Scientist: How does a binder cover a patch of aromatic rings while also satisfying the charged and polar groups among them? That is the problem at this site on an MmcQ/YjbR family DNA-binding protein from Bifidobacterium.

The target sequence is: MTTMSDTSATMYDQANDYISERYGVQPEHLWQEYPEYDVFRHPSRDGKGKWFAFLANAAYEQIGEKANNPNEETFVAVVKVDPELINELSTQPGYARGYHMNKEHWLTVLLDGSVSFTDVCKHIDSSLQLTSD

The starting minibinder, 75 residues long, is: SPEAKKAVKKFVKKVLKMVKEDPDYAKVMLHIVFPDIDPEEHLKEISKMSEKEAEKLVMKYAKIMGIPKFMMLLQ

This is the structural model for those sequences.
């Protein structure tokens, strides 16, 4: 029994659309049991490009955030960030350490309105640059 | 139990394949099943191992978490 705000669902869709339109990539759904886990990778001939964004649903408590009730969830964007910035950013409202990912290089950005959509997009853009070879 | 051994074998085979092919996938897969273990450290341990060694380690973690719980997470 989980709850998800309309704001979060909207931001999840906006983030998906932003990435698709700006970078011309489609999300991959790698786990049948997690249909809202969207993986975005750099294009490659073998389909094994580096991940630059990972959209997911998570309970606030799973990402170390305070919740109004124990089953409250949010969509999140998990993106690569300069490791020197992780400690500073991960303590800010709307940010947490990387969910499911390396916590020294990946940052969780809450898609619940606590971070502006403009800043979400900036983080996605930066992650794309950091994962470029 | 033979069911648990089979499940561990399948899980490990997938993880070890993905460590080489897509390490981010492997980290997420490990953390989904073992949410109380840091996926970066977990992947580091497994990536240094043979398949049989990894099966032993994952079985150890599965026993700590509880075999019925481990089996449920794989469904």
């Amino acid at each position: 029994m989980t709850t998800m705000s309309d704001t979060s669902a909207t931001m999840y869709d906006q983030a998906n659309d932003y990435i698709s339109e700006r970078y011309g990539v489609q999300p991959e759904h790698l786990w049948q049991e997690y249909p809202e886990y969207d993986v975005f990778r750099h294009p490659s001939r073998d389909g094994k490009g580096k991940w630059f964004a990972f959209l997911a649903n998570a309970a606030y408590e799973q990402i170390g955030e305070k919740a109004n009730n124990p089953n409250e969830e949010t969509f999140v964007a998990v993106v690569k960030v300069d490791p020197e910035l992780i400690n500073e950013l991960s303590t800010q409202p709307g940010y947490a350490r990387g969910y499911h990912m390396n916590k020294e290089h990946w940052l969780t950005v809450l898609l619940d309105g606590s971070v502006s959509f403009t800043d979400v997009c900036k983080h996605i853009d930066s992650s794309l640059q950091l994962t470029s070879d | 139990s033979p069911e648990a051994k089979k499940a561990v074998k399948k899980f490990v085979k997938k993880v070890l394949k993905m460590v080489k092919e897509d390490p981010d996938y492997a980290k997420v897969m490990l953390h989904i099943v073992f949410p109380d273990i840091d996926p970066e450290e977990h992947l580091k341990e497994i990536s240094k191992m043979s398949e049989k060694e990894a099966e032993k380690l994952v079985m150890k973690y599965a026993k700590i978490m509880g075999i019925p719980k481990f089996m449920m997470l794989l469904q």

Colleague: The structures and binding outcomes here are all computed, with no experiment behind them. In the starting model, the binder's second helix lays D24, Y25, V28, H31 and I32 against a surface that includes target W31, Y34, W51, F54 and H100. Binder E21 and D22 form salt bridges with target K48 and R41, respectively, and binder E40 hydrogen-bonds to target N102.

Scientist: Does D24F strengthen the binder's hold on the target?

Colleague: No, predicted binding gets weaker. Binder D24 rests against target W51 and M101, whereas the mutant has no reliable placement. Phenylalanine might seem suited to those neighbours, but the spot may need something smaller or negatively charged. The starting design remains the current lead.

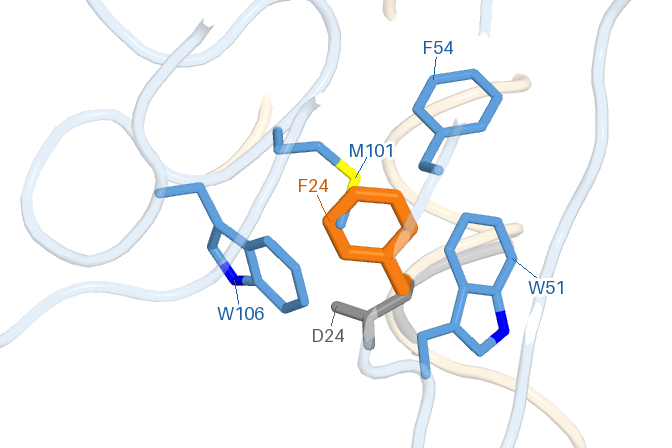
D24F is laid onto the earlier design's pose, with the old side chain gray, the new one orange, and target W51, F54, M101 and W106 blue. The close-ups each come from a single predicted structure, whose polar contacts are dashed; the discussion ignores those that don't recur across predictions.

Scientist: Does the mutant with K27N, I32S and E40M weaken or strengthen the association?

Colleague: It weakens it in the prediction, so the lead stands. Beforehand, binder K27 grazes target H100 and N102, I32 sits against target W31 and Y34, and E40, in helix 3, bonds to target N102. The mutant's pose is uncertain. Serine offers less nonpolar surface and methionine lacks the carboxylate, but I cannot single out one swap.

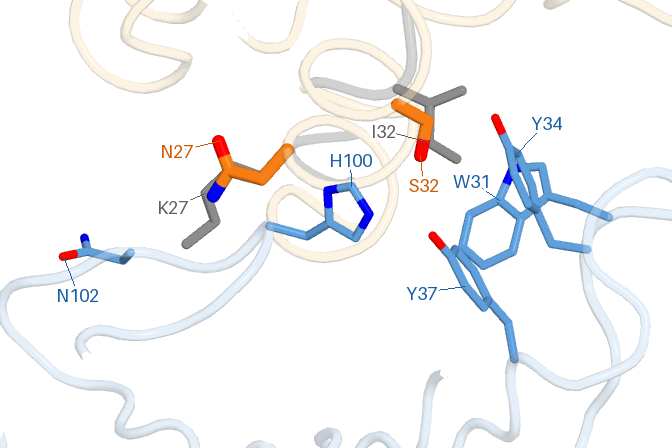
I32S and K27N are shown with target W31, Y34, Y37, H100 and N102.

Scientist: How would you describe the impact of K14E, D24S and P68A together?

Colleague: Strongly negative, by prediction, with no dependable pose, so they are dropped. Binder K14 in helix 1 and P68 in helix 5 have no lasting target contact. That casts suspicion on losing D24 beside target W51 and M101, although the other swaps could affect the binder's own fold.

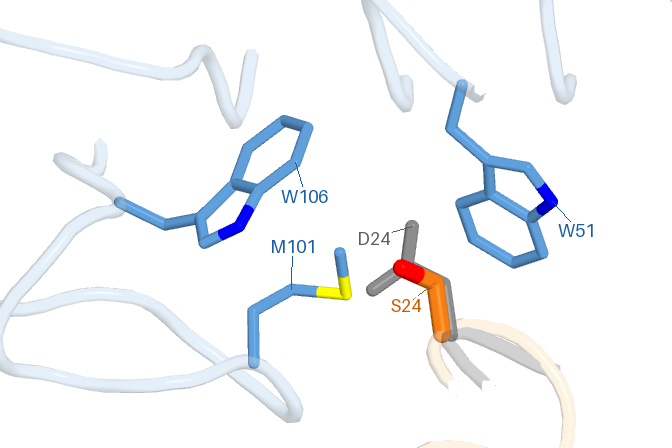
D24S is laid onto the earlier design's pose beside target W51, M101 and W106.

Scientist: Would M29L be a step backward?

Colleague: Yes, modelled binding worsens, and methionine stays. Binder M29, in helix 2, only brushes target W31, and the mutant cannot be placed with confidence. Leucine is branched and less flexible, but so faint a contact does not explain the loss.

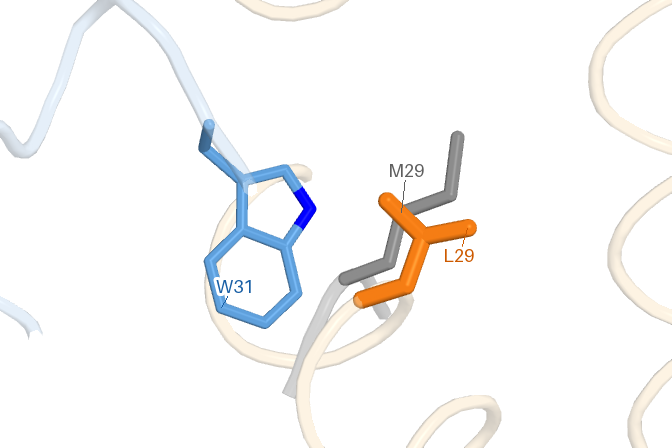
M29L is shown with target W31.

Scientist: How would binding shift if the binder took on K27N alone?

Colleague: It is predicted to strengthen, and this mutant becomes the current lead. Like lysine, asparagine at this helix 2 position only skims target H100 and N102. Binder E40 also comes near the like-charged target E104, so the contacts do not explain the gain. The result does suggest that I32S, E40M or both drive the earlier combination's loss.

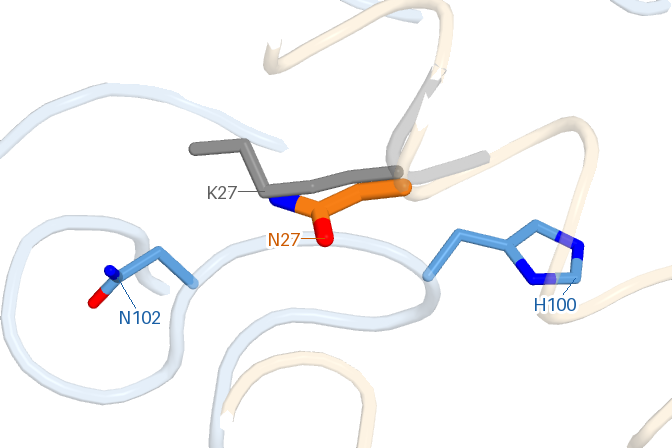
K27N is shown with target H100 and N102.

Scientist: Is the P68N mutant worth synthesizing if my goal is tighter binding?

Colleague: Probably not, as computed binding looks unchanged. Neither residue at this helix 5 position keeps in touch with the target. Binder E40 is no longer close to target E104, but that brings no evident benefit, and the lead keeps proline.

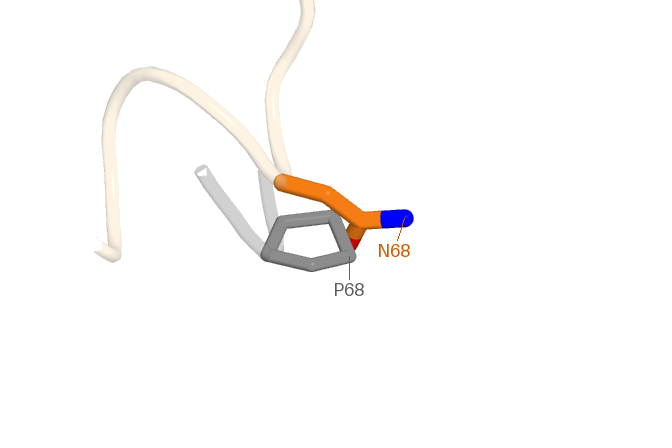
P68N is shown with no target residue close enough to draw.

Scientist: Does H31Y strengthen the hold on the target?

Colleague: No, predicted binding stays roughly where it is. Binder H31 lies against target Y99 and H100 and hydrogen-bonds to H100. Tyrosine still meets target H100, but leans on K103 and bonds there instead. This looks like an even trade between polar rings, and histidine stays.

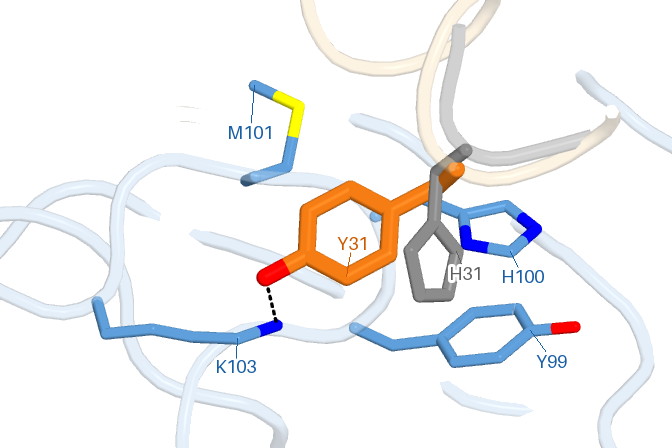
H31Y is shown with target Y99, H100, M101 and K103.

Scientist: Does combining Y25M, V28F and Q75N weaken or strengthen the association?

Colleague: It weakens it greatly in the model, and none is kept. Binder position 25 leaves target L30 and W31 for W51. F28 retains valine's contacts with target W31, W51, F54 and H100 and adds Y37 and M101, while the binder's terminal residue 75 touches only lightly either way. Binder D24 trades target M101 for bonds to K80 and W106, but binder D22 loses its bonds to target R41 and W51, and binder K17 nears the like-charged target K48. The bulky ring may displace its neighbours, though no swap is isolated here.

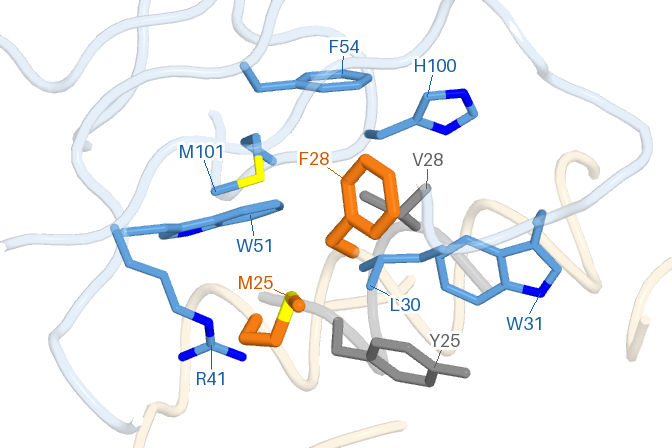
V28F and Y25M are shown with target L30, W31, R41, W51, F54, H100 and M101.

Scientist: What impact does M65F have on binding?

Colleague: A negligible one, the prediction suggests, so the lead is unchanged. Binder M65, in helix 4, just reaches target Y34, and phenylalanine finds no steady partner. Binder Y25 gains a hydrogen bond to target W31 while binder L73 comes off target Y34, changes that may cancel.

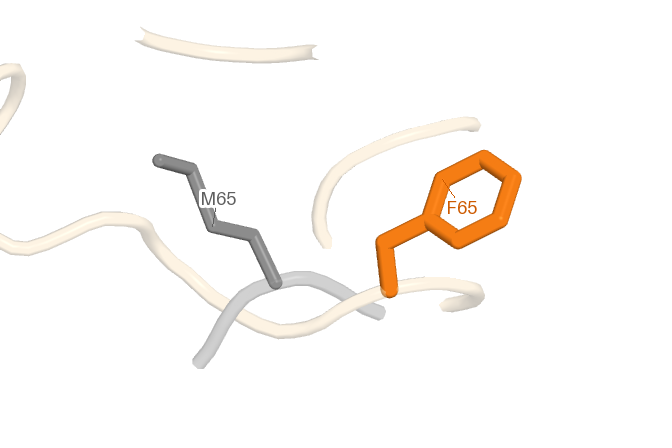
M65F is shown with the old binder laid onto the new pose and no target residue near enough to draw.

Scientist: Would H31F, I32M and K69F together be a step backward?

Colleague: Yes, expected binding worsens sharply, and the set is discarded. In the lead, binder H31 bonds to target H100, I32 meets target W31 and Y34, and K69 in helix 5 rests on target E33. No trustworthy pose emerges for the mutant. Phenylalanine cannot make the hydrogen bond that histidine or tyrosine offers at 31, and it removes a positive charge at 69, but any of the swaps could contribute.

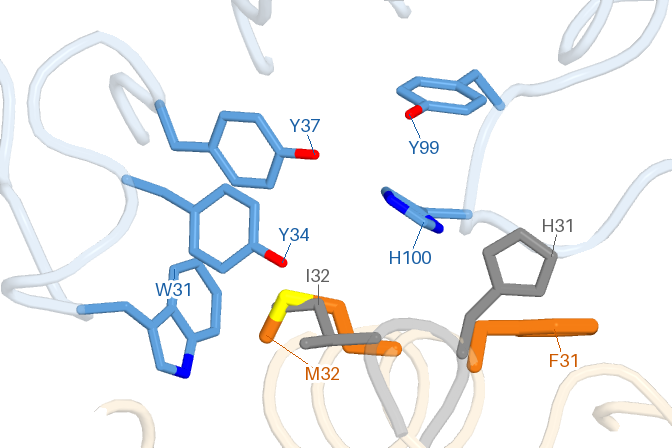
H31F and I32M are shown with target W31, Y34, Y37, Y99 and H100.

Scientist: How would binding shift with V28L?

Colleague: It is predicted to weaken greatly, so valine stays. Binder V28 nestles among target W31, W51, F54 and H100, and with leucine the binder finds no convincing seat. Both are hydrophobic, so I infer that shape matters: this hollow seems to suit a short side chain, which also fits the loss in the mutant containing V28F.

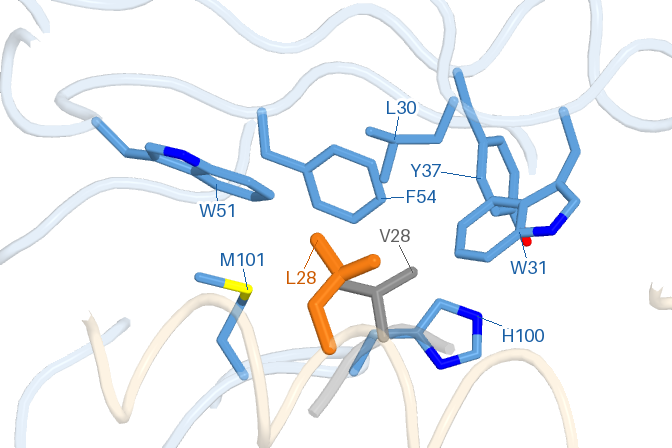
V28L is shown with target L30, W31, Y37, W51, F54, H100 and M101.

Scientist: Is E40D worth making for tighter binding?

Colleague: Yes, likely so. Predicted binding improves, and it joins K27N in the current lead. Before the swap, binder E40 is merely near the like-charged target E104. Aspartate remains near it, but also settles against target N102 and hydrogen-bonds to it and to the backbone of K103. Binder P39 now meets target H100 too. The shorter side chain seems to position the same charge better for this loop.

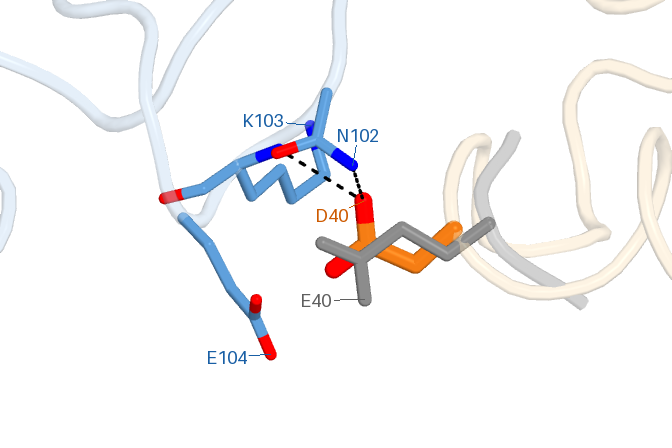
E40D is shown with target N102, K103 and E104.

Scientist: Do D22W, V28S and D38Y strengthen the hold?

Colleague: No, computed binding gets much weaker, with no reliable pose, and the lead stands. Tryptophan cannot replace the salt bridge from binder loop residue D22 to target R41, and serine would bring a hydroxyl into valine's aromatic hollow. Binder D38, also in a loop, only grazes target K103. The first two swaps are plausible causes, but their effects cannot be separated.

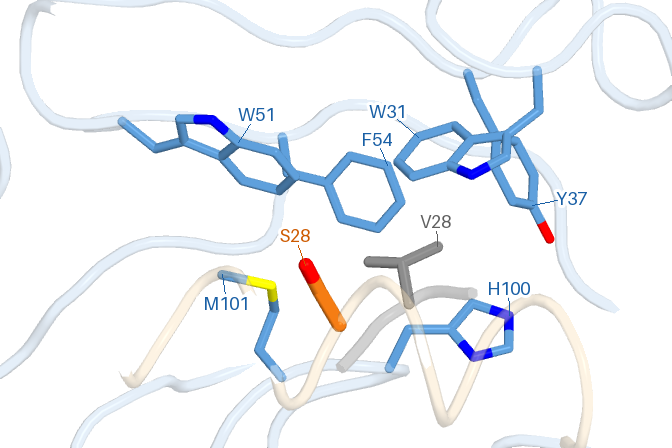
V28S is shown with target W31, Y37, W51, F54, H100 and M101.

Scientist: Does the mutant with V19L, H42T and I64K weaken or strengthen the association?

Colleague: It strengthens it in the prediction, and all three enter the current lead. These positions, in binder helices 1, 3 and 4, have no lasting target contact before or after. Elsewhere, binder N27 gains contact with target M101, and I32 with target W31 and Y37. Binder P39 and M72 leave target H100 and E33, respectively, and binder D40 loses its hydrogen bond to target N102. The swaps may adjust how helix 2 is presented, but none can be credited alone.

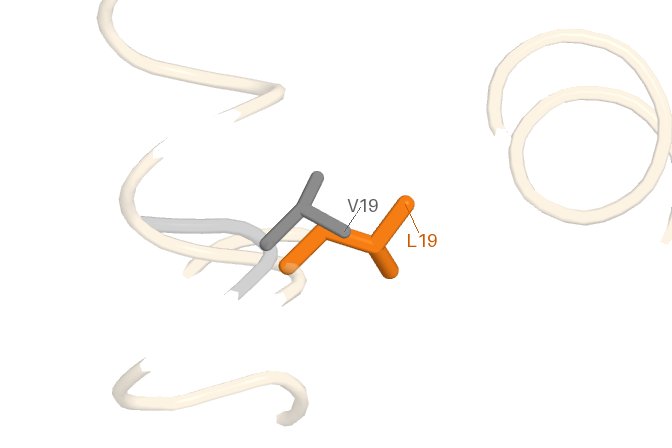
V19L is shown with no target residue close enough to draw.

Scientist: How would you describe the impact of D22N, M29Q and I32M?

Colleague: Very negative, according to the model, so they are left out. Binder D22 has a salt bridge to target R41 and a hydrogen bond to W51, while neutral asparagine hardly reaches either. Binder Q29 gains a hydrogen bond to target W31, M32 keeps isoleucine's aromatic partners, and D40 regains its bond to target N102. The lost charge at 22 is the clearest suspect, though the other swaps may also cost something.

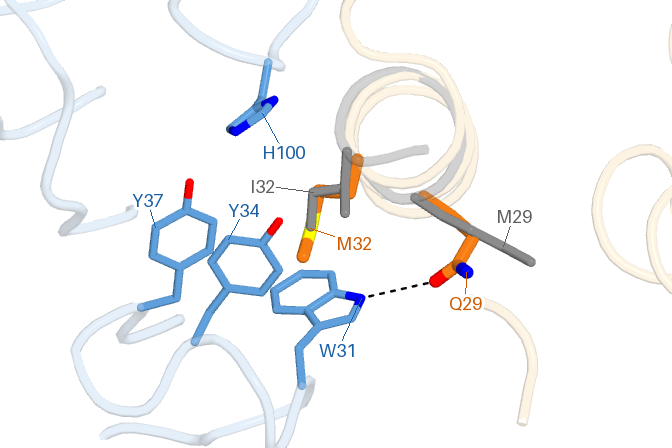
I32M and M29Q are shown with target W31, Y34, Y37 and H100.

Scientist: Would Y25I, H31W and Q75N be a step backward?

Colleague: Yes, a large one in predicted binding, and the lead is retained. Binder Y25 covers target L30, W31 and W51, H31 bonds to target H100, and Q75 only skims target E33. The mutant's placement is unresolved. Isoleucine may lack tyrosine's reach, or tryptophan may crowd position 31, but neither is tested alone.

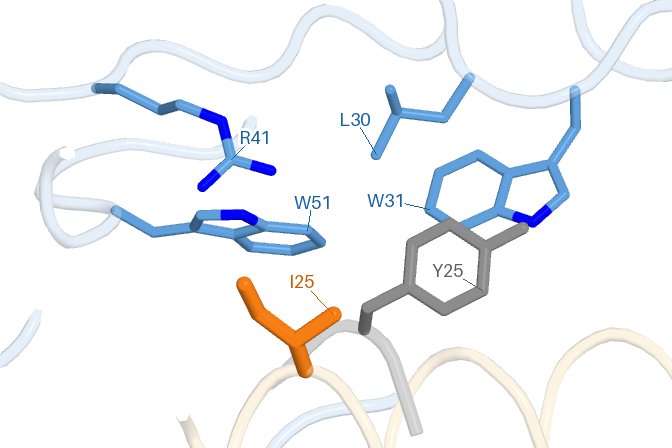
Y25I is shown with target L30, W31, R41 and W51.

Scientist: Which design comes out best overall?

Colleague: The one carrying V19L, K27N, E40D, H42T and I64K. It is predicted to bind far better than the start, with a confidently modelled interface.

Its sequence is: SPEAKKAVKKFVKKVLKMLKEDPDYANVMLHIVFPDIDPDETLKEISKMSEKEAEKLVMKYAKKMGIPKFMMLLQ

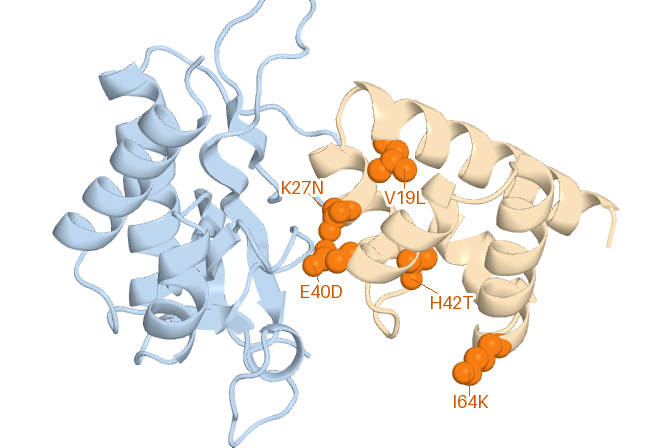
The final complex shows the target in pale blue and the binder in pale orange, with side chains that differ from the start as orange spheres.

Scientist: So what does this target want from a binder?

Colleague: The predictions favor a helix closely fitted to its aromatic surface. That means compact valine at binder position 28, tyrosine at 25 across target L30, W31 and W51, and isoleucine at 32 against target W31, Y34 and Y37. Binder position 31 accepts a hydrogen-bonding ring, either histidine or tyrosine.

Around that core, they favor short polar side chains. In the final model, binder D22 pairs with target R41, D24 bonds to target W106, and N27 bonds to the backbone of target H100, while binder D38 and D40 pair with target K103.

They argue against extra bulk at binder positions 24 and 28, leucine at 29 and, less certainly, losing the charge at 22. The preferences at 22, 25 and 32 rest on combined swaps, so they are tentative. Positions outside the interface can also help, but within it, fit appears to matter more than added hydrophobic surface.